Stepwise substitutions in a nanobody against the toxin RelE

The target is the addiction module toxin RelE from unclassified Theionarchaea, the toxin half of a toxin-antitoxin pair; the sequence used may be one domain of it. The structures and the rankings in these notes are computed, not measured, and whether any of these designs really binds is unknown.

Target sequence: MSYDLTFSALALKKLKKLDKRNALHILKKLEKIAHSPAHFLEPLRRINAYKVRAGDYRIIVECDHEQEILFVMTLGHRSAIYKEIQRFKI

The binder is a nanobody of 116 residues. Its residues are numbered sequentially along the chain, not by an antibody scheme.

Starting design: EVKLVESGGGLVQPGGSLRLSCAASGSTSSLKAMGWYRQTPGKQRDLVADIGRLGAAVYGDSVKGRFTISRDNTKNTVYLQMNSLKPEDTAVYYCYGQAGILKFYWGQGTQVTVSS

This is the structural model for those sequences.
């Protein structure tokens, strides 16, 4: 079964700023992950969230297995994503 | 159908605190994320905070460290604790709920005014 995708306002803003090729690549990866999340999700330390790789980009998600929802918190280039992760506290 | 009702807005002095609430009713099981935006006249709409069902929170840069979003799924209510308020925080605050990628519900807004 496919998980439902939702996006934070921050993630949507960042996605809209990417060129079309990179945005499409990220969206295709998210669709693939939604069909079988367990194979793609890398747990993050200290927060209840996961990192996903999509080429040079990293996507940070909350995954609710009970409700089958992926919540895309933020995304960014691999060189910048670590700084973004430091912003989150649960 | 989901209905969102904000409360808790008002007038407060700089440095003060307010807590906003947003209660959802109707088909609330469809809500996956909830959050707050604010609108200042003459300025672009500003993200305040988003929160997922498990409590993962995302904040706008201008409020990080001062505001805290939380959510009570049993009451279908999202809260925004606003501390160390500044005149720049004066705005209409809108609650929203996201039921799908392009499916959003919005409240009518509540005014927050930070003034001496």
């Amino acid at each position: 079964m496919s998980y439902d995708l939702t996006f934070s306002a921050l993630a949507l803003k960042k996605l809209k700023k990417l060129d079309k090729r990179n945005a499409l690549h990220i969206l295709k990866k998210l669709e693939k992950i939604a069909h079988s999340p367990a194979h793609f999700l890398e747990p993050l330390r200290r927060i209840n969230a996961y990192k996903v790789r999509a080429g040079d980009y990293r996507i940070i998600v909350e995954c609710d297995h009970e409700q089958e929802i992926l919540f895309v918190m933020t995304l960014g280039h691999r060189s910048a994503i670590y700084k973004e992760i430091q912003r989150f506290k649960i | 159908e989901v209905k969102l009702v904000e409360s808790g807005g008002g007038l407060v002095q700089p440095g003060g605190s307010l807590r906003l609430s947003c209660a959802a009713s109707g088909s609330t099981s469809s809500l996956k994320a909830m959050g707050w935006y604010r609108q200042t006249p003459g300025k672009q709409r500003d993200l305040v905070a988003d929160i997922g069902r498990l409590g993962a929170a995302v904040y706008g840069d201008s409020v990080k460290g001062r505001f805290t979003i939380s959510r009570d799924n049993t009451k279908n209510t999202v809260y925004l604790q606003m501390n160390s308020l500044k005149p720049e925080d004066t705005a209409v605050y809108y609650c929203y709920g996201q039921a799908g990628i392009l499916k959003f519900y919005w409240g009518q807004g509540t005014q927050v005014t930070v003034s001496s």

In the starting model, the nanobody sits on a surface made of target strands, a loop and parts of two helices. Lys32 in CDR1 forms a salt bridge with target Asp4 and lies along Thr6 and Ile69, while its neighbour Ala33 meets Phe71. CDR2 supplies most of the contact. The backbones of Arg53, Leu54, Gly55 and Ala56 all hydrogen-bond to target Glu62, the Arg53 side chain forms a salt bridge with Asp64, and Val58 fills a greasy patch of Leu10, Met73 and Phe88. Asp50 hydrogen-bonds to the backbone of Ala9. In CDR3, Gln98 touches Thr6 and Ile101 rests on Leu5 and Phe7. At the edge, binder Asp61 pairs with target Arg87, though binder Lys64 brings a like charge close to that same arginine. This design is the first reference.

With Arg53 to Phe in CDR2 and Ile101 to Thr in CDR3, the predicted affinity of the binder for the target rises. Phe53 gives up the salt bridge with Asp64 but keeps its backbone hydrogen bond to Glu62 and its contact with Gln67 and Ile69. Thr101 trades a greasy contact with Leu5 and Phe7 for a side-chain hydrogen bond to the backbone of Leu5. Lys64 also gains a hydrogen bond to the backbone of Arg87. A polar side chain probably suits the exposed strand backbone at 101, but the two changes are not separated. Both are carried into the new reference.

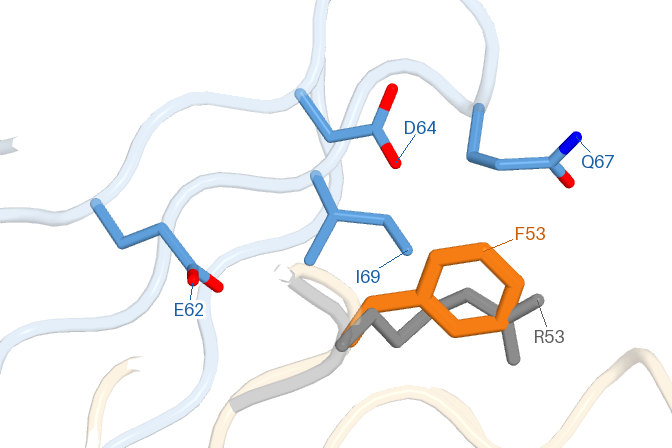
Close-up of Arg53 to Phe, with the old side chain in gray, the new one in orange and target residues Glu62, Asp64, Gln67 and Ile69 in blue. Dashes in these pictures mark polar contacts in a single prediction; only those that persist from model to model count as bonds in the text.

Lys32 to Leu and Asp50 to Trp — predicted call: far worse. In the reference, Lys32 pairs with target Asp4, and Asp50 holds the backbone of Ala9 while touching Ser8. Leu32 keeps Thr6 and Ile69 and adds Phe71, but has no charge to offer Asp4. Trp50 spreads over Ser8, Leu10, Phe71 and Met73 and loses the hydrogen bond. The pose shifts, and Phe53 comes away from Gln67 and Ile69. The likely reason is that added greasy surface does not repay two lost polar contacts. The reference stays.

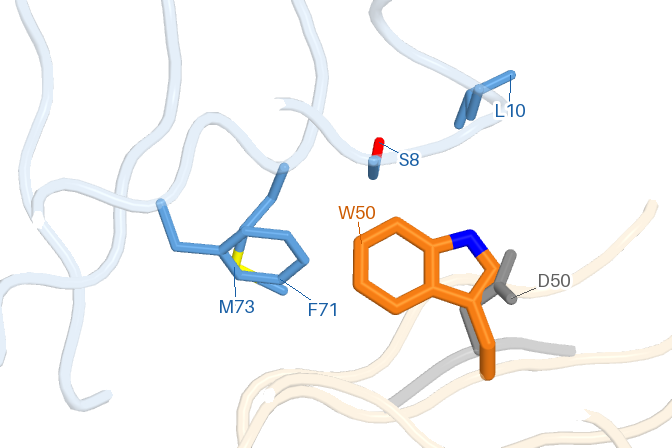
Close-up of Asp50 to Trp, the old binder laid onto the new pose, with target residues Ser8, Leu10, Phe71 and Met73.

Here's the takeaway for Phe53 to His in CDR2 and Tyr96 to Arg in CDR3: binding is predicted to improve. His53 retains the backbone hydrogen bond to Glu62 and the contact with Gln67 and Ile69, and its side chain adds a hydrogen bond to Asp64. Residue 96 is marginal either way: Tyr96 grazes Ala9, Arg96 grazes Phe7. Histidine is aromatic and polar at once, which may be why it fits a spot with both a greasy and an acidic neighbour. Arg96 could still contribute. Both substitutions enter the reference.

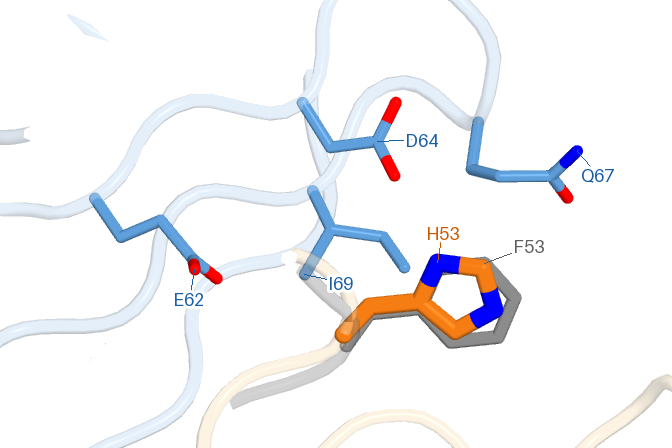
Close-up of Phe53 to His, with target residues Glu62, Asp64, Gln67 and Ile69.

It is Ile51 to Asn and Gly55 to Ala, both in CDR2, whose consequences for binding are reported here: the model expects it to worsen greatly. Ile51 makes only slight contact with Phe71, and Gly55 gives a backbone hydrogen bond to Glu62. With the pair changed, the model finds no placement it trusts, so the new contacts cannot be read. Asparagine puts a polar group where a greasy one was, and alanine adds bulk at a glycine; either could be the cause. The reference is unchanged.

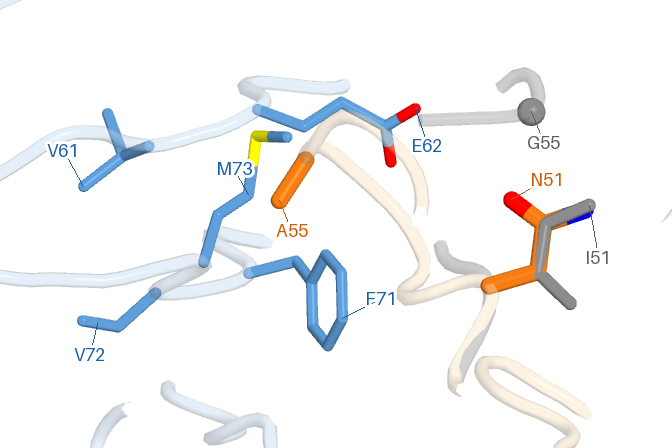
Close-up of Gly55 to Ala and Ile51 to Asn, the variant laid onto the earlier design's pose, with target residues Val61, Glu62, Phe71, Val72 and Met73.

With Lys32 to Asn and Leu54 to Thr, the affinity of the binder for the target falls far, by prediction. Asn32 still touches Thr6 and Ile69 but loses the salt bridge with Asp4. Thr54 keeps the backbone hydrogen bond to Glu62 and the contact with Glu62 and Asp64, and even adds a side-chain hydrogen bond to Glu62. Val58 loses Phe71. The missing positive charge opposite Asp4 is the clearest deficit, though Thr54 may share the blame. Neither is kept.

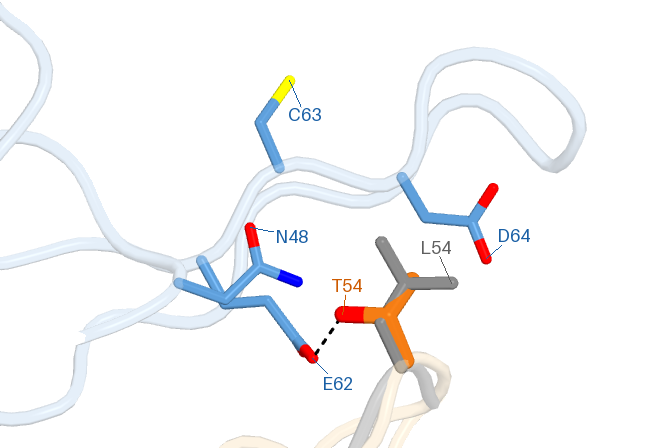
Close-up of Leu54 to Thr, with target residues Asn48, Glu62, Cys63 and Asp64.

Leu54 to Lys and Val58 to Glu — computed call: far worse. Leu54 lies against Glu62 and Asp64, while Val58 sits among Ser8, Leu10, Phe71, Met73 and Phe88. The variant has no dependable pose. A charged glutamate is a poor match for that largely greasy pocket, which is a plausible cause. Lys54 would bring a positive charge toward two acids, yet any benefit is not enough to rescue the pair. The reference stands.

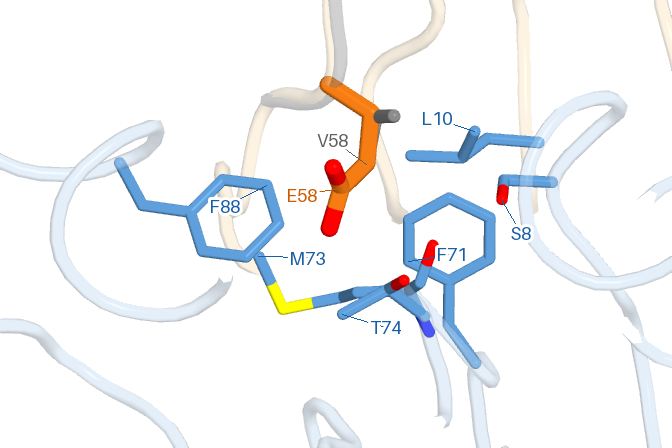
Close-up of Val58 to Glu, the variant laid onto the earlier design's pose, with target residues Ser8, Leu10, Phe71, Met73, Thr74 and Phe88.

Here's the takeaway for Gly52 to Lys in CDR2 and Thr101 to Ser in CDR3: binding is expected to deteriorate badly. Gly52 just brushes Glu62 and Phe71, and Thr101 hydrogen-bonds to the backbone of Leu5. Once both change, the model cannot place the binder with confidence. Serine keeps the hydroxyl group, so the long, charged lysine in a spot occupied by glycine is the likelier culprit, but the pair is not split. The reference does not move.

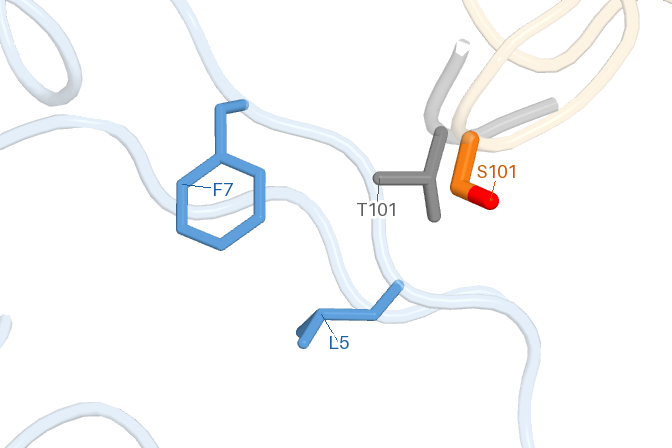
Close-up of Thr101 to Ser, the variant laid onto the earlier design's pose, with target residues Leu5 and Phe7.

It is Ala33 to His in CDR1 and Leu54 to Phe in CDR2 whose consequences for binding are reported here: by prediction, it worsens greatly. Ala33 is a small residue against Phe71, and Leu54 rests on Glu62 and Asp64 beside its backbone hydrogen bond. Both replacements are larger, and no reliable pose results. Crowding is a reasonable guess, although without trusted contacts it remains one. The reference is retained.

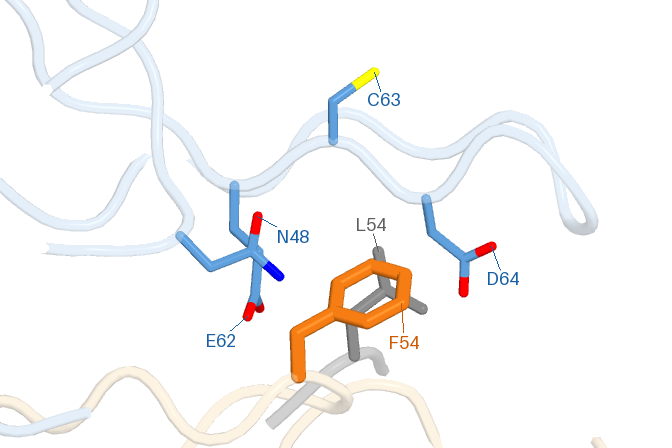
Close-up of Leu54 to Phe, with target residues Asn48, Glu62, Cys63 and Asp64.

With Lys32 to Ile and Asp50 to Met, the predicted affinity of the binder for the target drops far. Ile32 touches only Phe71, leaving Asp4, Thr6 and Ile69. Met50 reaches Ser8 and Met73 but loses the hydrogen bond to the backbone of Ala9. The pose shifts: Tyr37 and Leu47 leave Ala9, and His53 lets go of Asp64. Gln98 gains Phe71, and Thr101 now hydrogen-bonds to the backbone of Phe7. As with the earlier leucine and tryptophan pair, greasy side chains seem unable to replace the polar contacts at 32 and 50. The reference holds its place.

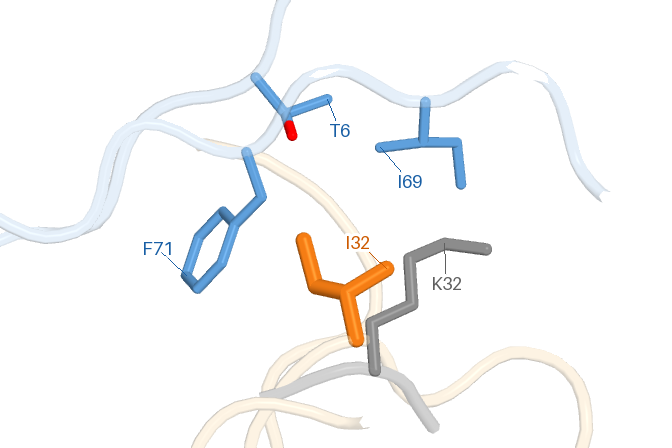
Close-up of Lys32 to Ile, the old binder laid onto the new pose, with target residues Thr6, Ile69 and Phe71.

Gly55 to Tyr and Gln98 to Asn — predicted call: far worse. Gly55 supplies a backbone hydrogen bond to Glu62, and Gln98 lies against Thr6. The model yields no trustworthy arrangement for the variant. Tyrosine is very large for a position held by glycine, and this is the second time that a side chain at 55 accompanies a collapse. Asn98 is shorter than glutamine and may also matter. Neither substitution is adopted.

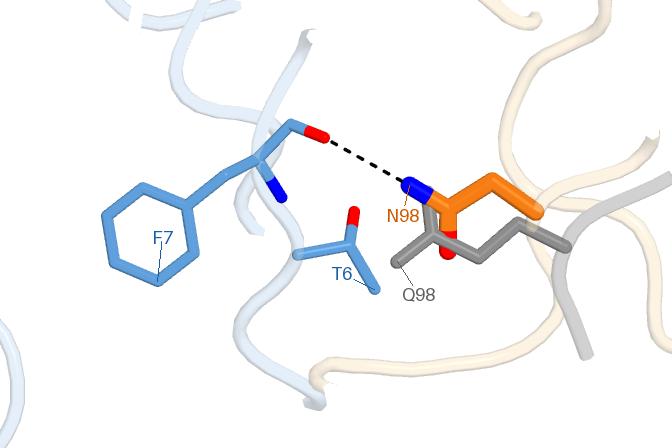
Close-up of Gln98 to Asn, with target residues Thr6 and Phe7.

Here's the takeaway for Leu54 to Val and Arg96 to Asn: binding is predicted to deteriorate, though less severely than in the step before. Val54 preserves every listed contact of Leu54, including the backbone hydrogen bond to Glu62. Arg96 merely grazes Phe7, and Asn96 has no lasting contact at all. Valine's smaller size may fill the site less well, but the contacts do not really account for the loss. The reference is untouched.

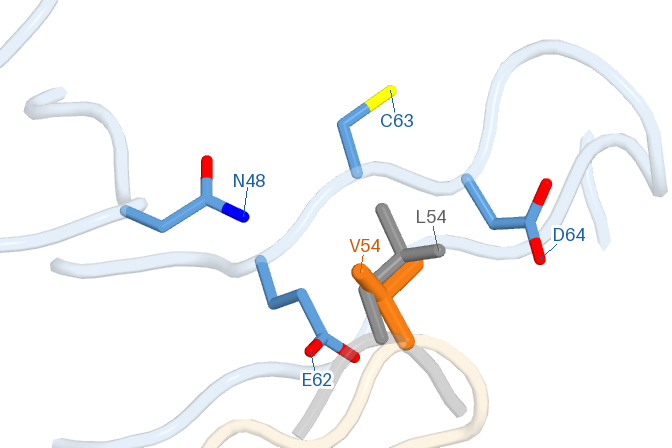
Close-up of Leu54 to Val, with target residues Asn48, Glu62, Cys63 and Asp64.

It is Ala33 to Ser in CDR1 and Gly100 to Asp in CDR3 whose consequences for binding are reported here: the model has it worsening greatly. Ser33 still touches Phe71, and Asp100 skims Leu5 and Thr6 where Gly100 skimmed Thr6 alone. Val58 loses Phe71. A polar hydroxyl against an aromatic ring is a weaker match than a methyl group, but that seems too small a change for so large a drop, and the contacts leave it unexplained. Both are set aside.

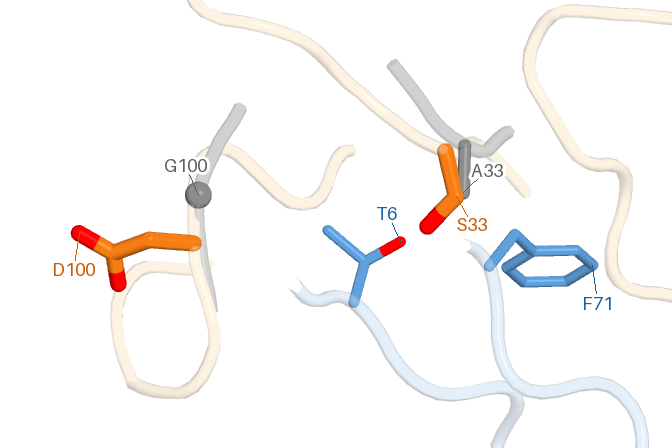
Close-up of Ala33 to Ser and Gly100 to Asp, with target residues Thr6 and Phe71.

With Gln98 to Lys and Thr101 to Pro, both in CDR3, the affinity of the binder for the target falls, according to the model. Lys98 exchanges the contact with Thr6 for a hydrogen bond to the backbone of Phe7. Pro101 has no steady contact, so the hydrogen bond to the backbone of Leu5 is gone; proline's side chain cannot make one. Elsewhere Lys32 loses its contact with Asp4, His53 loses Ile69 and Val58 loses Phe71. The lost bond at 101 is a likely part of the cost. The reference remains.

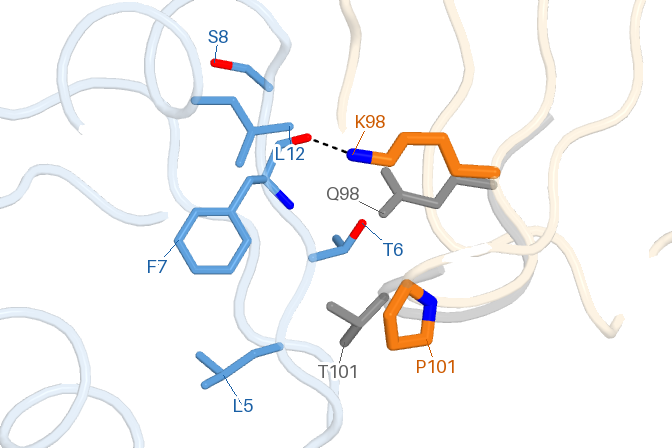
Close-up of Gln98 to Lys and Thr101 to Pro, with target residues Leu5, Thr6, Phe7, Ser8 and Leu12.

Ile51 to Leu and Ala56 to Ser, both in CDR2 — modelled call: far worse. Leu51 skims Phe71 just as Ile51 does. Ser56 keeps the backbone hydrogen bond to Glu62 and the contact with Glu62 and Met73, and adds a side-chain hydrogen bond to Glu62. Arg96 gains one to the backbone of Phe7. On paper nothing is lost, so the contacts do not explain the result. The reference is kept.

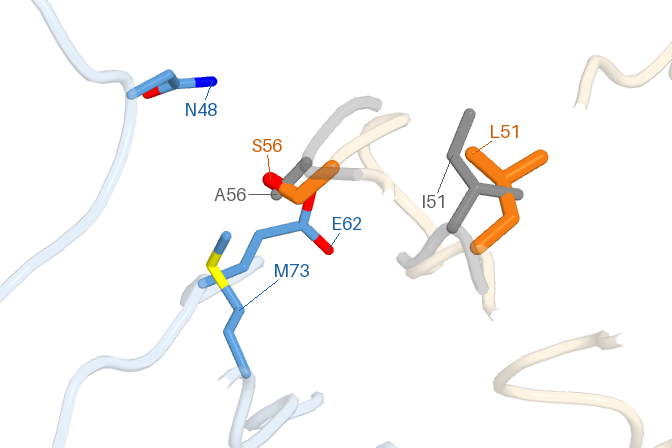
Close-up of Ala56 to Ser and Ile51 to Leu, with target residues Asn48, Glu62 and Met73.

Here's the takeaway for His53 to Arg and Gln98 to Glu: binding is predicted to deteriorate. Arg53 restores the salt bridge with Asp64 and keeps Gln67, but loses Ile69. Glu98 still rests on Thr6. Val58 loses Ser8 and Phe71. A full charge opposite Asp64 apparently does not make up for the weaker greasy contact, though Glu98 may contribute to the loss. His53 and Gln98 stay in the reference.

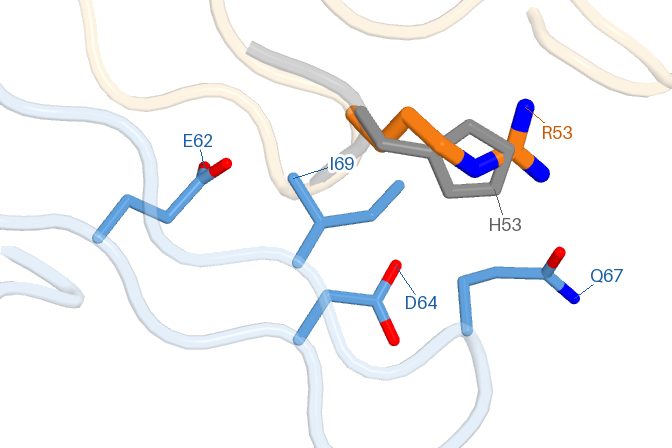
Close-up of His53 to Arg, with target residues Glu62, Asp64, Gln67 and Ile69.

It is Gly52 to Ala and Leu54 to Ile, both in CDR2, whose consequences for binding are reported here: it is expected to worsen. Ala52 now sits against Phe71, where Gly52 only brushed it. Ile54 leaves Glu62 and Asp64 and forms a backbone-to-backbone hydrogen bond with target Lys89. The whole pose is different, so the loss probably reflects a displaced loop more than one missing contact. The reference is not replaced.

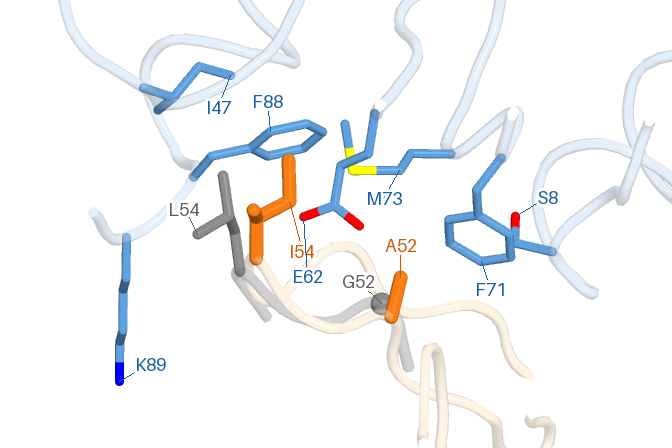
Close-up of Leu54 to Ile and Gly52 to Ala, the old binder laid onto the new pose, with target residues Ser8, Ile47, Glu62, Phe71, Met73, Phe88 and Lys89.

The best design overall is therefore the reference set by the step that brings in His53 and Arg96, on top of Thr101. It is predicted to be far better than the starting design, and its modelled interface is confident.

Final design: EVKLVESGGGLVQPGGSLRLSCAASGSTSSLKAMGWYRQTPGKQRDLVADIGHLGAAVYGDSVKGRFTISRDNTKNTVYLQMNSLKPEDTAVYYCRGQAGTLKFYWGQGTQVTVSS

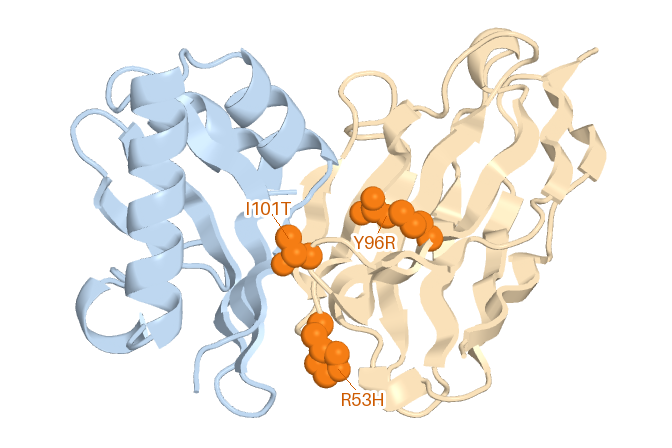
The whole final complex, target in pale blue and binder in pale orange, with the side chains that differ from the start as orange spheres.

For this target, the predictions favor a nanobody that keeps its CDR2 backbone against Glu62 and places a few well-matched side chains around it. At 53, they favor an aromatic side chain that can also hydrogen-bond to Asp64 while touching Gln67 and Ile69; histidine ranks above phenylalanine, and returning to arginine does not help, though each comparison includes a second change. At 54, leucine outlasts threonine, lysine, phenylalanine, valine and isoleucine, always in pairs. Position 58 calls for a greasy side chain among Leu10, Phe71, Met73 and Phe88, and a charge there is best avoided.

Lysine at 32 answers Asp4, and aspartate at 50 holds the backbone of Ala9. Greasy replacements at both together fare badly twice, and asparagine at 32 fares badly alongside a change at 54. At 101, threonine's hydrogen bond to the backbone of Leu5 looks worth keeping, and proline cannot supply it. Glutamine at 98 is safest left alone, since asparagine, lysine and glutamate all appear in weaker designs.

Small residues at 33, 52, 55 and 56 also deserve caution: every design that alters one is predicted to be worse, though none of these changes is tested alone. Above all, the predictions warn against judging a substitution by its own contacts. Several variants keep or add hydrogen bonds and still lose ground.